# Antibody Fv design against a Nonlabens Lacal_2735 family protein

Target, a Lacal_2735 family protein from Nonlabens (possibly one domain of it): MDSGKEIERVKKQIEIKEKHYTQLISKAFKVAPKDRKWSERLCSIAKELKNEIQQLRIKMEQYQEV

Starting Fv, numbered sequentially along each chain (H: marks heavy-chain residues, L: light-chain residues, and target residues have no prefix): VH: EVKLQESGGGLVQPGGSMKLSCVASGFTSSNYAMSWVRQSPEKGLEWVAEIWNKANNYATHYAESVKGKFIISRDDSKSRLYLQMNSLRAEDTGIYYCVLTDYRPLYSVYWGQGTSVTVSS VL: DIQLTQSPAFMAASPGEKVTITCSVSSSDVGNDLHWYQQKSETSPKPWIYGTSNLASGVPVRFSGSGSGTSYSLTISSMEAEDAATYYCQQTMEIDPTFGGGTKLEIK

Modelled complex:
Amino acid sequence: MDSGKEIERVKKQIEIKEKHYTQLISKAFKVAPKDRKWSERLCSIAKELKNEIQQLRIKMEQYQEV
Amino acid sequence: EVKLQESGGGLVQPGGSMKLSCVASGFTSSNYAMSWVRQSPEKGLEWVAEIWNKANNYATHYAESVKGKFIISRDDSKSRLYLQMNSLRAEDTGIYYCVLTDYRPLYSVYWGQGTSVTVSS
Amino acid sequence: DIQLTQSPAFMAASPGEKVTITCSVSSSDVGNDLHWYQQKSETSPKPWIYGTSNLASGVPVRFSGSGSGTSYSLTISSMEAEDAATYYCQQTMEIDPTFGGGTKLEIK
Repeated sequence: MDSGKEIERVKKQIEIKEKHYTQLISKAFKVAPKDRKWSERLCSIAKELKNEIQQLRIKMEQYQEV
Repeated sequence: EVKLQESGGGLVQPGGSMKLSCVASGFTSSNYAMSWVRQSPEKGLEWVAEIWNKANNYATHYAESVKGKFIISRDDSKSRLYLQMNSLRAEDTGIYYCVLTDYRPLYSVYWGQGTSVTVSS
Repeated sequence: DIQLTQSPAFMAASPGEKVTITCSVSSSDVGNDLHWYQQKSETSPKPWIYGTSNLASGVPVRFSGSGSGTSYSLTISSMEAEDAATYYCQQTMEIDPTFGGGTKLEIK
């Protein structure tokens, strides 16, 4: 019961973060012609977010194996 | 709970210097960008400076109005943010807020209570 | 720099009235990088709406945000006394974020 509720909470976190990741990549592409350095920083932020998403997916797999 | 508390404000003569400090608690400060935002009746809310996290090599960025005058820095071991302000002018008068910027989403999530800076003869 | 113009600068509303505050953008296309803050007297600004339409934690559902291009809005479906405050918009599309001048909302 508590594991199922925690899995659903983590799934929701992943969905929100993936939306933000897509928005960051889209923004980086959009600003690149005007401000290449800002675009590179946005890509760096997106890379950090992708790593966070991967860590949450690992955490979710651990709950499911119990 | 996240708490941000500024200090170091006060009255200073034009041309003078002042250093603001912000103590952060309730989170790991190395995972966030931190900023200073000021507020005055004349100009409203105005972003001043930002310092990025360790993963982004503590990169800094300044508003044009303060470039060459202000220096932002952070000490993650003490969970502190600083703003060294030099060559102060009357237009630098205002309330200075310490702000935590969440890259994900990209907006200012936590604000301190502010510290008042007055530049007057 | 992108300039944000809020209108009206001041307004008053009776309890239960619908309130709309507008933020106009000097250049096109701040996309979803338009945010709103609430500030009450002698306190710091609080995050209120982010990404144009997402409510920050603890914000009542009577608030909503919308807009695109050069025109964005904060709407209160039914004014309550506790909603009296100054509201600021902010863009973060460019590396130099900018704020609107604020809209002071009073209760009648």

All structures here are computed, and every effect on binding is a prediction drawn from them rather than a measurement.

## H:Asn31Lys

The first candidate puts lysine in place of H:Asn31, a CDR-H1 residue with no stable contact to the target. Predicted binding is essentially unchanged. The lysine finds no partner either, which probably explains the indifference, although L:Met93 picks up a contact with Val31 elsewhere. The starting Fv remains the best design so far.

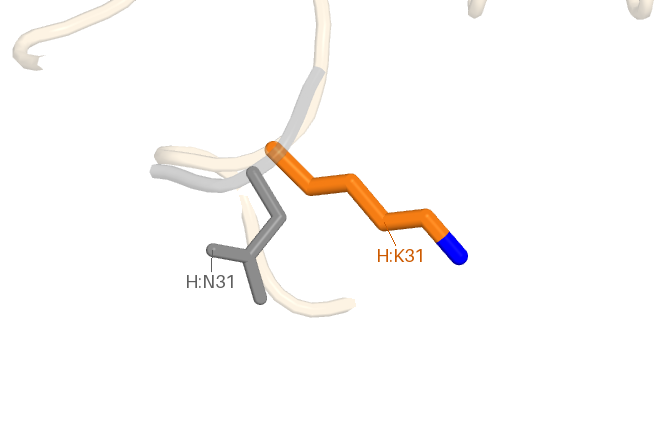
Close-up of H:Asn31Lys, with no target residue near enough to draw; close-ups show the old side chain in gray, the new one in orange and target residues in blue. These views use one predicted model apiece and draw its polar contacts as dashes; the text counts only contacts that most of the models share.

## L:Ile95Arg

In CDR-L3, L:Ile95 rests against Trp38. Replacing it with arginine is predicted to be advantageous. The arginine keeps the Trp38 contact and adds a salt bridge to Asp35, in a target loop. Its long side chain likely suits the spot because it offers both a surface for the indole ring and a charged tip for the acid. The mutation is carried forward.

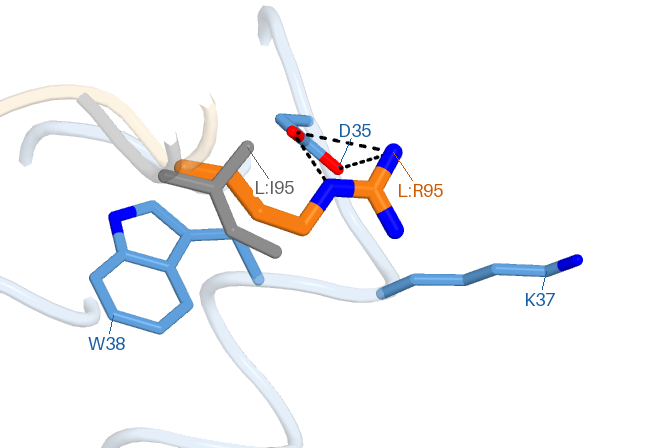
L:Ile95Arg with target residues Asp35, Lys37 and Trp38.

## H:Asn56Lys

H:Asn56, in CDR-H2, hydrogen-bonds to Ser44. Lysine here is predicted to be tolerated, with no clear gain. It gives up that bond, lies along Arg41 and forms a salt bridge with Glu48. The exchange appears to be about even, and the asparagine stays.

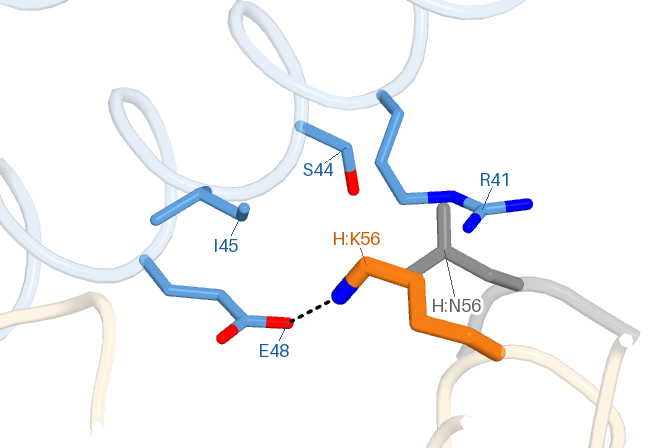
H:Asn56Lys with Arg41, Ser44, Ile45 and Glu48.

## L:Asp33Gly

This candidate removes the side chain of L:Asp33, a CDR-L1 residue that sits against Lys27 and forms a salt bridge with it. Predicted binding is reduced. The glycine makes no lasting contact and the binder shifts on the target. L:Thr92 loses its backbone hydrogen bond to Lys27, and L:Met93 leaves Lys30. Although L:Glu94 now pairs with Lys27, it does not seem to replace the aspartate as an anchor for the light chain. The aspartate is retained.

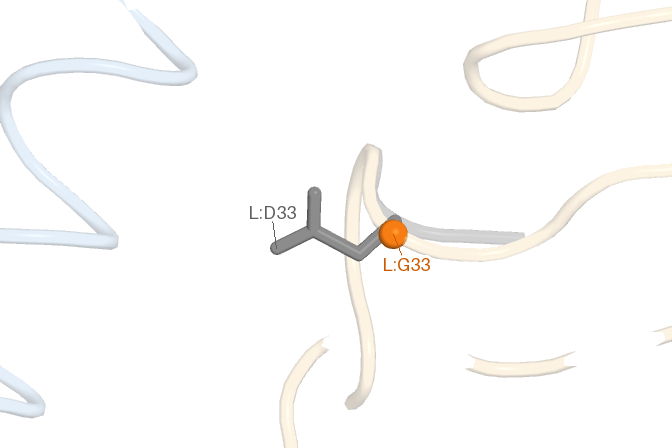
L:Asp33Gly, with the old binder laid onto the new pose and no target residue near enough to draw.

## H:Trp52Phe

H:Trp52, in CDR-H2, contacts Trp38, Arg41 and Ile45. The change to phenylalanine is computed to be favorable. The smaller ring keeps Trp38 and Arg41 but loses Ile45, while its neighbors gain: H:Asn53 hydrogen-bonds to Glu48, H:Ala55 settles against Glu48, and H:Asn56 hydrogen-bonds to Arg41. A trimmer aromatic ring may let the loop seat more closely on the helix. This candidate becomes the best design so far.

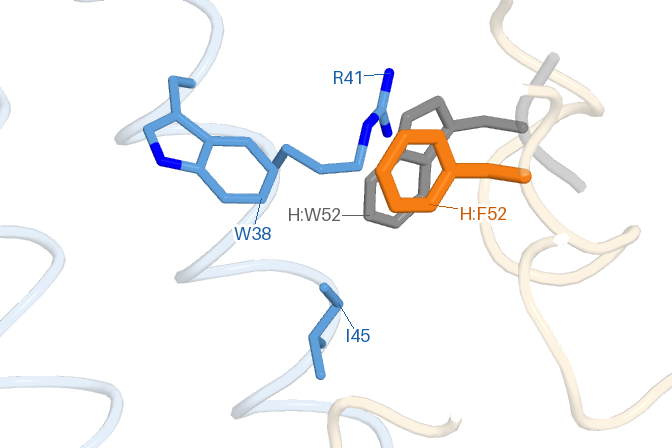
H:Trp52Phe with Trp38, Arg41 and Ile45.

## H:Arg104Thr

In CDR-H3, H:Arg104 lies against Leu49 and forms a salt bridge with Glu52. Substituting threonine gives a predicted loss. The threonine instead contacts His20 and Leu24, with a backbone hydrogen bond to His20. Nearby contacts reshuffle, with H:Leu106 taking over from H:Tyr103 at Trp38. The likely cost is that this position no longer engages Leu49 or Glu52. The mutation is not adopted.

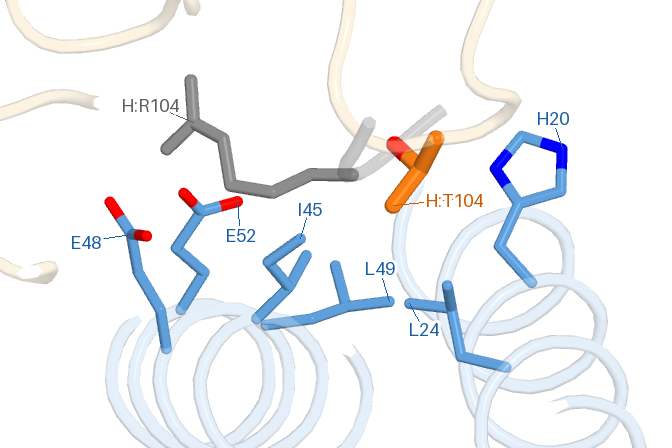
H:Arg104Thr with His20, Leu24, Ile45, Glu48, Leu49 and Glu52.

## H:Leu106Ile

In the best design so far, H:Leu106 of CDR-H3 only grazes His20 and Gln23. The predicted effect of isoleucine is negative. Its contacts are just as faint, now with Lys27 and Leu42, and they do not explain the loss. Leucine stays.

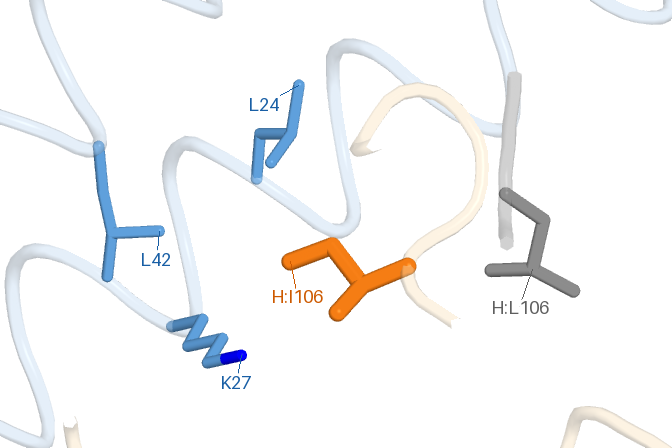
H:Leu106Ile, with the old binder laid onto the new pose, beside Leu24, Lys27 and Leu42.

## H:Phe52Met, H:Arg104Lys and L:Thr92Gly

This candidate changes H:Phe52, which contacts Trp38 and Arg41; H:Arg104, which engages Leu49 and Glu52; and L:Thr92 of CDR-L3, which has a backbone hydrogen bond to Lys27. Together, the mutations are predicted to be strongly damaging.

The lysine preserves the Leu49 contact and the Glu52 salt bridge, and the glycine preserves the backbone bond. The methionine touches only Arg41. Elsewhere, H:Asn53 loses its bond to Glu48 and L:Met93 leaves Lys30, while H:Asn56 gains a backbone bond to Arg41. Losing the ring at H:52 or loosening CDR-L3 with glycine could contribute, but the effects cannot be separated. None of the mutations is kept.

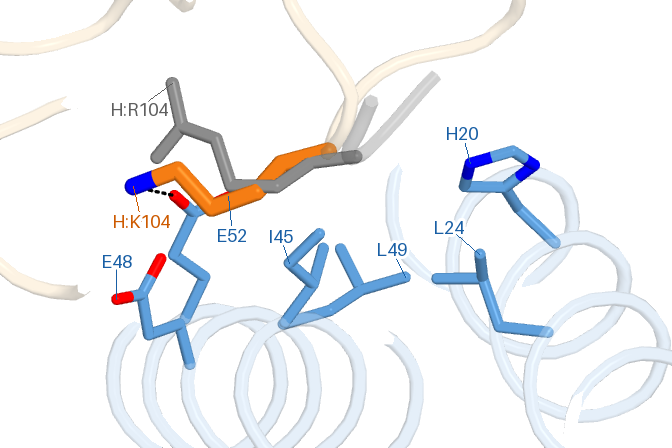
H:Arg104Lys with His20, Leu24, Ile45, Glu48, Leu49 and Glu52.

## H:Asn31Lys, H:Arg104Thr and H:Pro105Glu

Here H:Asn31 starts without a stable partner, H:Arg104 engages Leu49 and Glu52, and the adjacent H:Pro105 only brushes His20. With lysine, threonine and glutamate in their respective places, predicted binding is improved.

H:Lys31 now supplies the salt bridge to Glu52, and H:Thr104 fits against Glu48 and Leu49. H:Glu105 forms a salt bridge with Lys17 and a backbone hydrogen bond to His20, though it also sits near the like charge of Glu52. H:Tyr103 gains a backbone bond to His20, and H:Phe52 loses Trp38.

Individually, the lysine is neutral and the threonine is unfavorable in the earlier predictions. A plausible reading is that the lysine takes over the arginine's charge pairing while removing the proline lets CDR-H3 adjust. The glutamate is never tested alone, so the credit belongs to the set, which is carried forward whole.

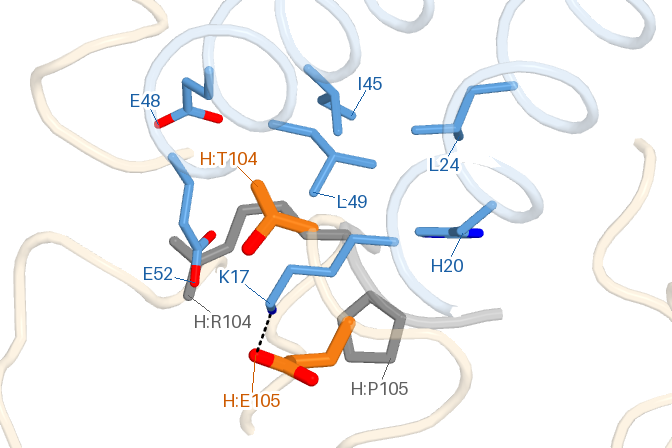
H:Arg104Thr and H:Pro105Glu with Lys17, His20, Leu24, Ile45, Glu48, Leu49 and Glu52.

## H:Phe52Trp

H:Phe52 now contacts only Arg41, and this candidate restores the original tryptophan. The result is a large predicted loss. Tryptophan reaches Trp38, Arg41 and Ile45 again, but H:Ala55 parts from Glu48 and H:Asn56 loses its hold on Arg41. This supports the idea that the bulkier ring makes its own contacts at the expense of the surrounding loop. Phenylalanine remains.

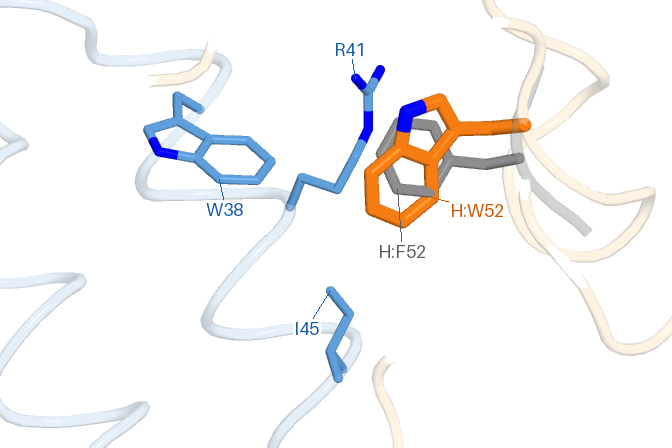
H:Phe52Trp with Trp38, Arg41 and Ile45.

## L:Asp29Asn

L:Asp29, in CDR-L1, forms a salt bridge with Lys30. Swapping it for neutral asparagine leaves predicted binding about the same. A backbone hydrogen bond to Lys30 takes the place of the salt bridge, suggesting that the charge is dispensable here. The best design so far keeps its aspartate.

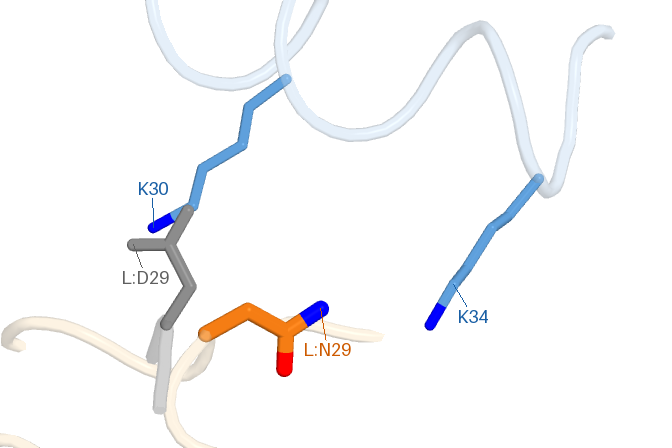
L:Asp29Asn with Lys30 and Lys34.

## H:Leu106Ile with H:Lys31, H:Thr104 and H:Glu105 in place

H:Leu106 still makes only glancing contact with His20 and Gln23, and isoleucine is tried again. This time there is a predicted gain. The isoleucine sits firmly against His20. Since the same mutation is computed to be unfavorable next to H:Arg104 and H:Pro105, the altered loop probably presents its branched side chain at a better angle. This candidate becomes the best design so far.

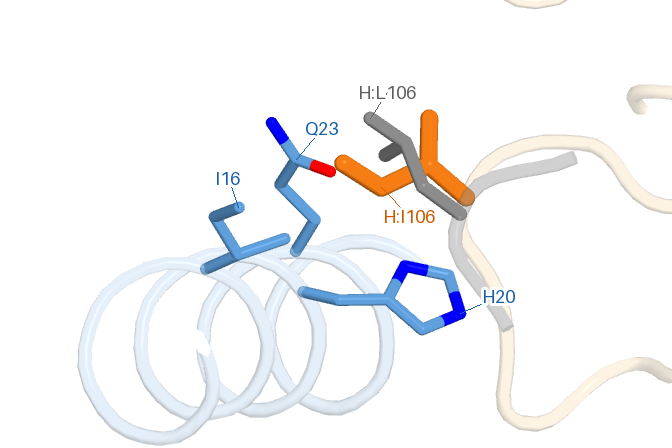
H:Leu106Ile with Ile16, His20 and Gln23.

## H:Phe52Ile

Isoleucine replaces H:Phe52, the ring lying against Arg41. The mutation is computed to be highly unfavorable. Isoleucine still touches Arg41, but H:Asn53 and H:Ala55 lose Glu48, and H:Asn56 loses its hydrogen bond to Arg41. Being smaller than tryptophan is apparently not enough: the flat phenyl ring seems to support the loop in a way that a branched aliphatic group does not. The mutation is discarded.

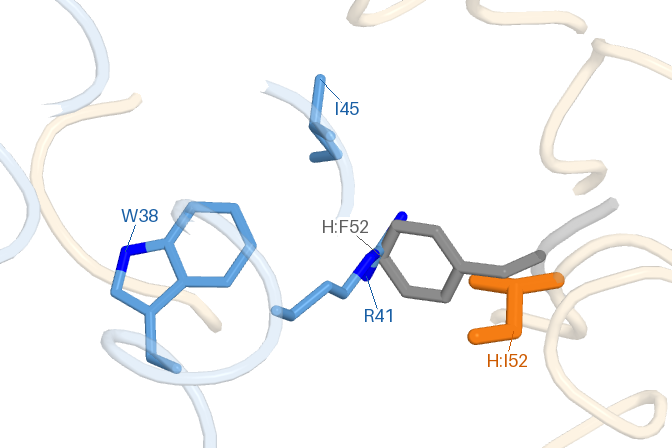
H:Phe52Ile with Trp38, Arg41 and Ile45.

## L:Met93Glu

In CDR-L3, L:Met93 lies across Lys27, Lys30 and Val31 and has a backbone hydrogen bond to Trp38. Glutamate is predicted to be tolerated without offering an advantage. It keeps the backbone bond and trades the nonpolar contacts for a salt bridge to Lys34, which seems to be worth about as much. Methionine is retained.

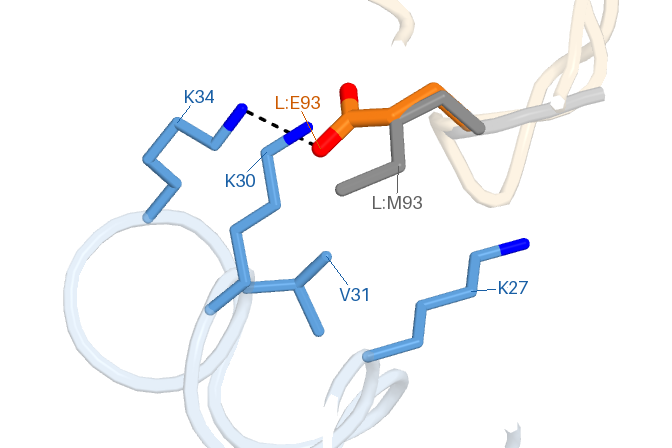
L:Met93Glu with Lys27, Lys30, Val31 and Lys34.

## H:Thr104Asn

At this stage H:Thr104 nestles against Glu48 and Leu49 and hydrogen-bonds to Glu52. With asparagine, predicted binding is reduced. The hydrogen bond survives, but the Glu48 and Leu49 contacts go, as does the salt bridge from H:Lys31 to Glu52. H:Glu105 is no longer close to Glu52, a relief that evidently does not compensate. The more polar amide probably lacks the nonpolar surface that suits Leu49. Threonine stays.

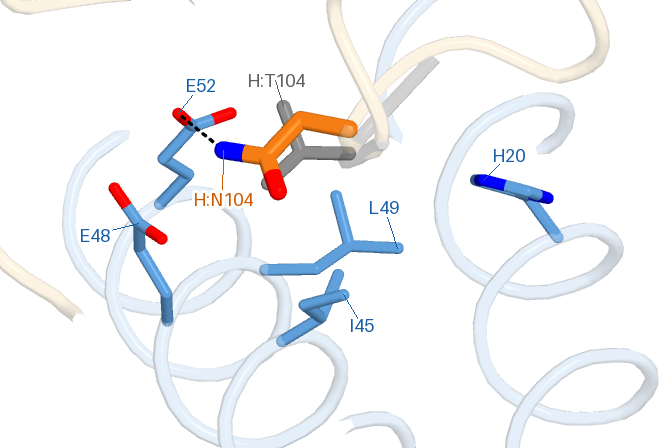
H:Thr104Asn with His20, Ile45, Glu48, Leu49 and Glu52.

## H:Thr104Phe, L:Asp29Glu and L:Arg95Trp

This candidate alters H:Thr104, which engages Glu48, Leu49 and Glu52; L:Asp29, now resting against Lys30 with a backbone hydrogen bond; and L:Arg95, which pairs with Asp35 and contacts Trp38. The predicted effect is strongly negative.

The phenylalanine covers Ile45, Leu49 and Glu52 but makes no hydrogen bond, and both H:Lys31 and H:Glu105 end up away from Glu52. The glutamate only skims Lys30 and Lys34. The tryptophan lies against Lys37 and Trp38 but cannot form a salt bridge with Asp35. Added bulk probably fails to repay the lost polar pairings, though no single mutation can be blamed. The candidate is set aside.

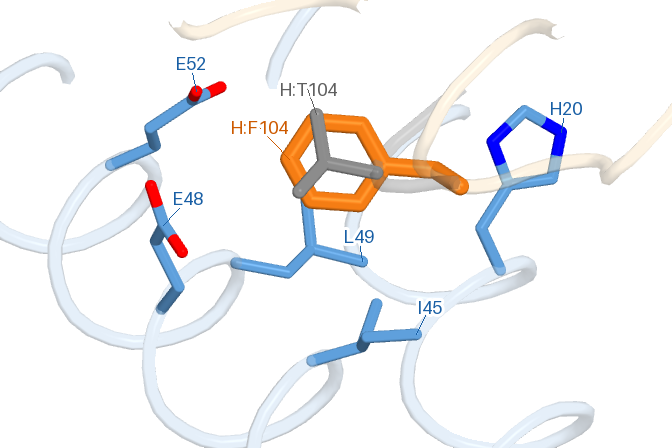
H:Thr104Phe with His20, Ile45, Glu48, Leu49 and Glu52.

## Final design

The overall best design carries H:Asn31Lys, H:Trp52Phe, H:Arg104Thr, H:Pro105Glu, H:Leu106Ile and L:Ile95Arg. Its predicted binding is greatly improved over the starting Fv, and its interface is modelled with confidence.

Final sequence: VH: EVKLQESGGGLVQPGGSMKLSCVASGFTSSKYAMSWVRQSPEKGLEWVAEIFNKANNYATHYAESVKGKFIISRDDSKSRLYLQMNSLRAEDTGIYYCVLTDYTEIYSVYWGQGTSVTVSS VL: DIQLTQSPAFMAASPGEKVTITCSVSSSDVGNDLHWYQQKSETSPKPWIYGTSNLASGVPVRFSGSGSGTSYSLTISSMEAEDAATYYCQQTMERDPTFGGGTKLEIK

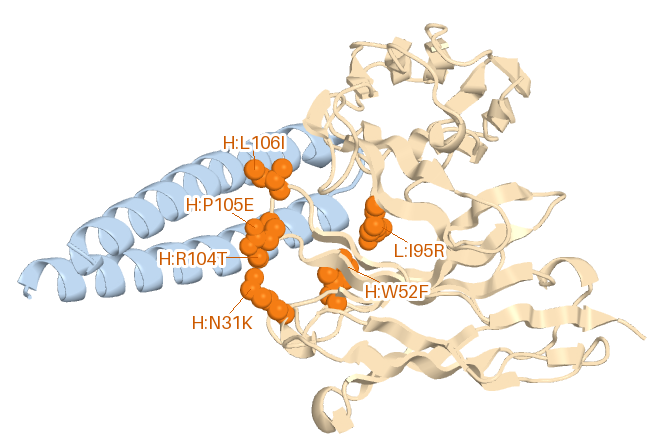
The whole final complex, with the target in pale blue, the binder in pale orange and the side chains that differ from the start as orange spheres.

## What the target wants from a binder

The site is mostly helical and rich in charged residues. On the light chain, the predictions favor aspartate at L:33 to hold Lys27, and arginine at L:95 to pair with Asp35 while lying against Trp38. Backbone hydrogen bonds from L:92 and L:93 reinforce this patch. There is more freedom at L:29, which accepts aspartate or asparagine, and at L:93, which accepts methionine or glutamate.

In CDR-H2, they favor phenylalanine at H:52 against Arg41, with H:Asn53, H:Ala55 and H:Asn56 engaging Arg41, Ser44 and Glu48. Across the other heavy-chain loops, they favor a combination: lysine at H:31 for Glu52, threonine at H:104 for Glu48, Leu49 and Glu52, and glutamate at H:105 for Lys17. With those in place, isoleucine at H:106 suits His20.

The predictions argue against glycine at L:33, tryptophan or isoleucine at H:52, and asparagine at H:104. They also caution against moving CDR-H3 mutations between designs one at a time, since H:Thr104 and H:Ile106 are each computed to be unfavorable without the accompanying changes.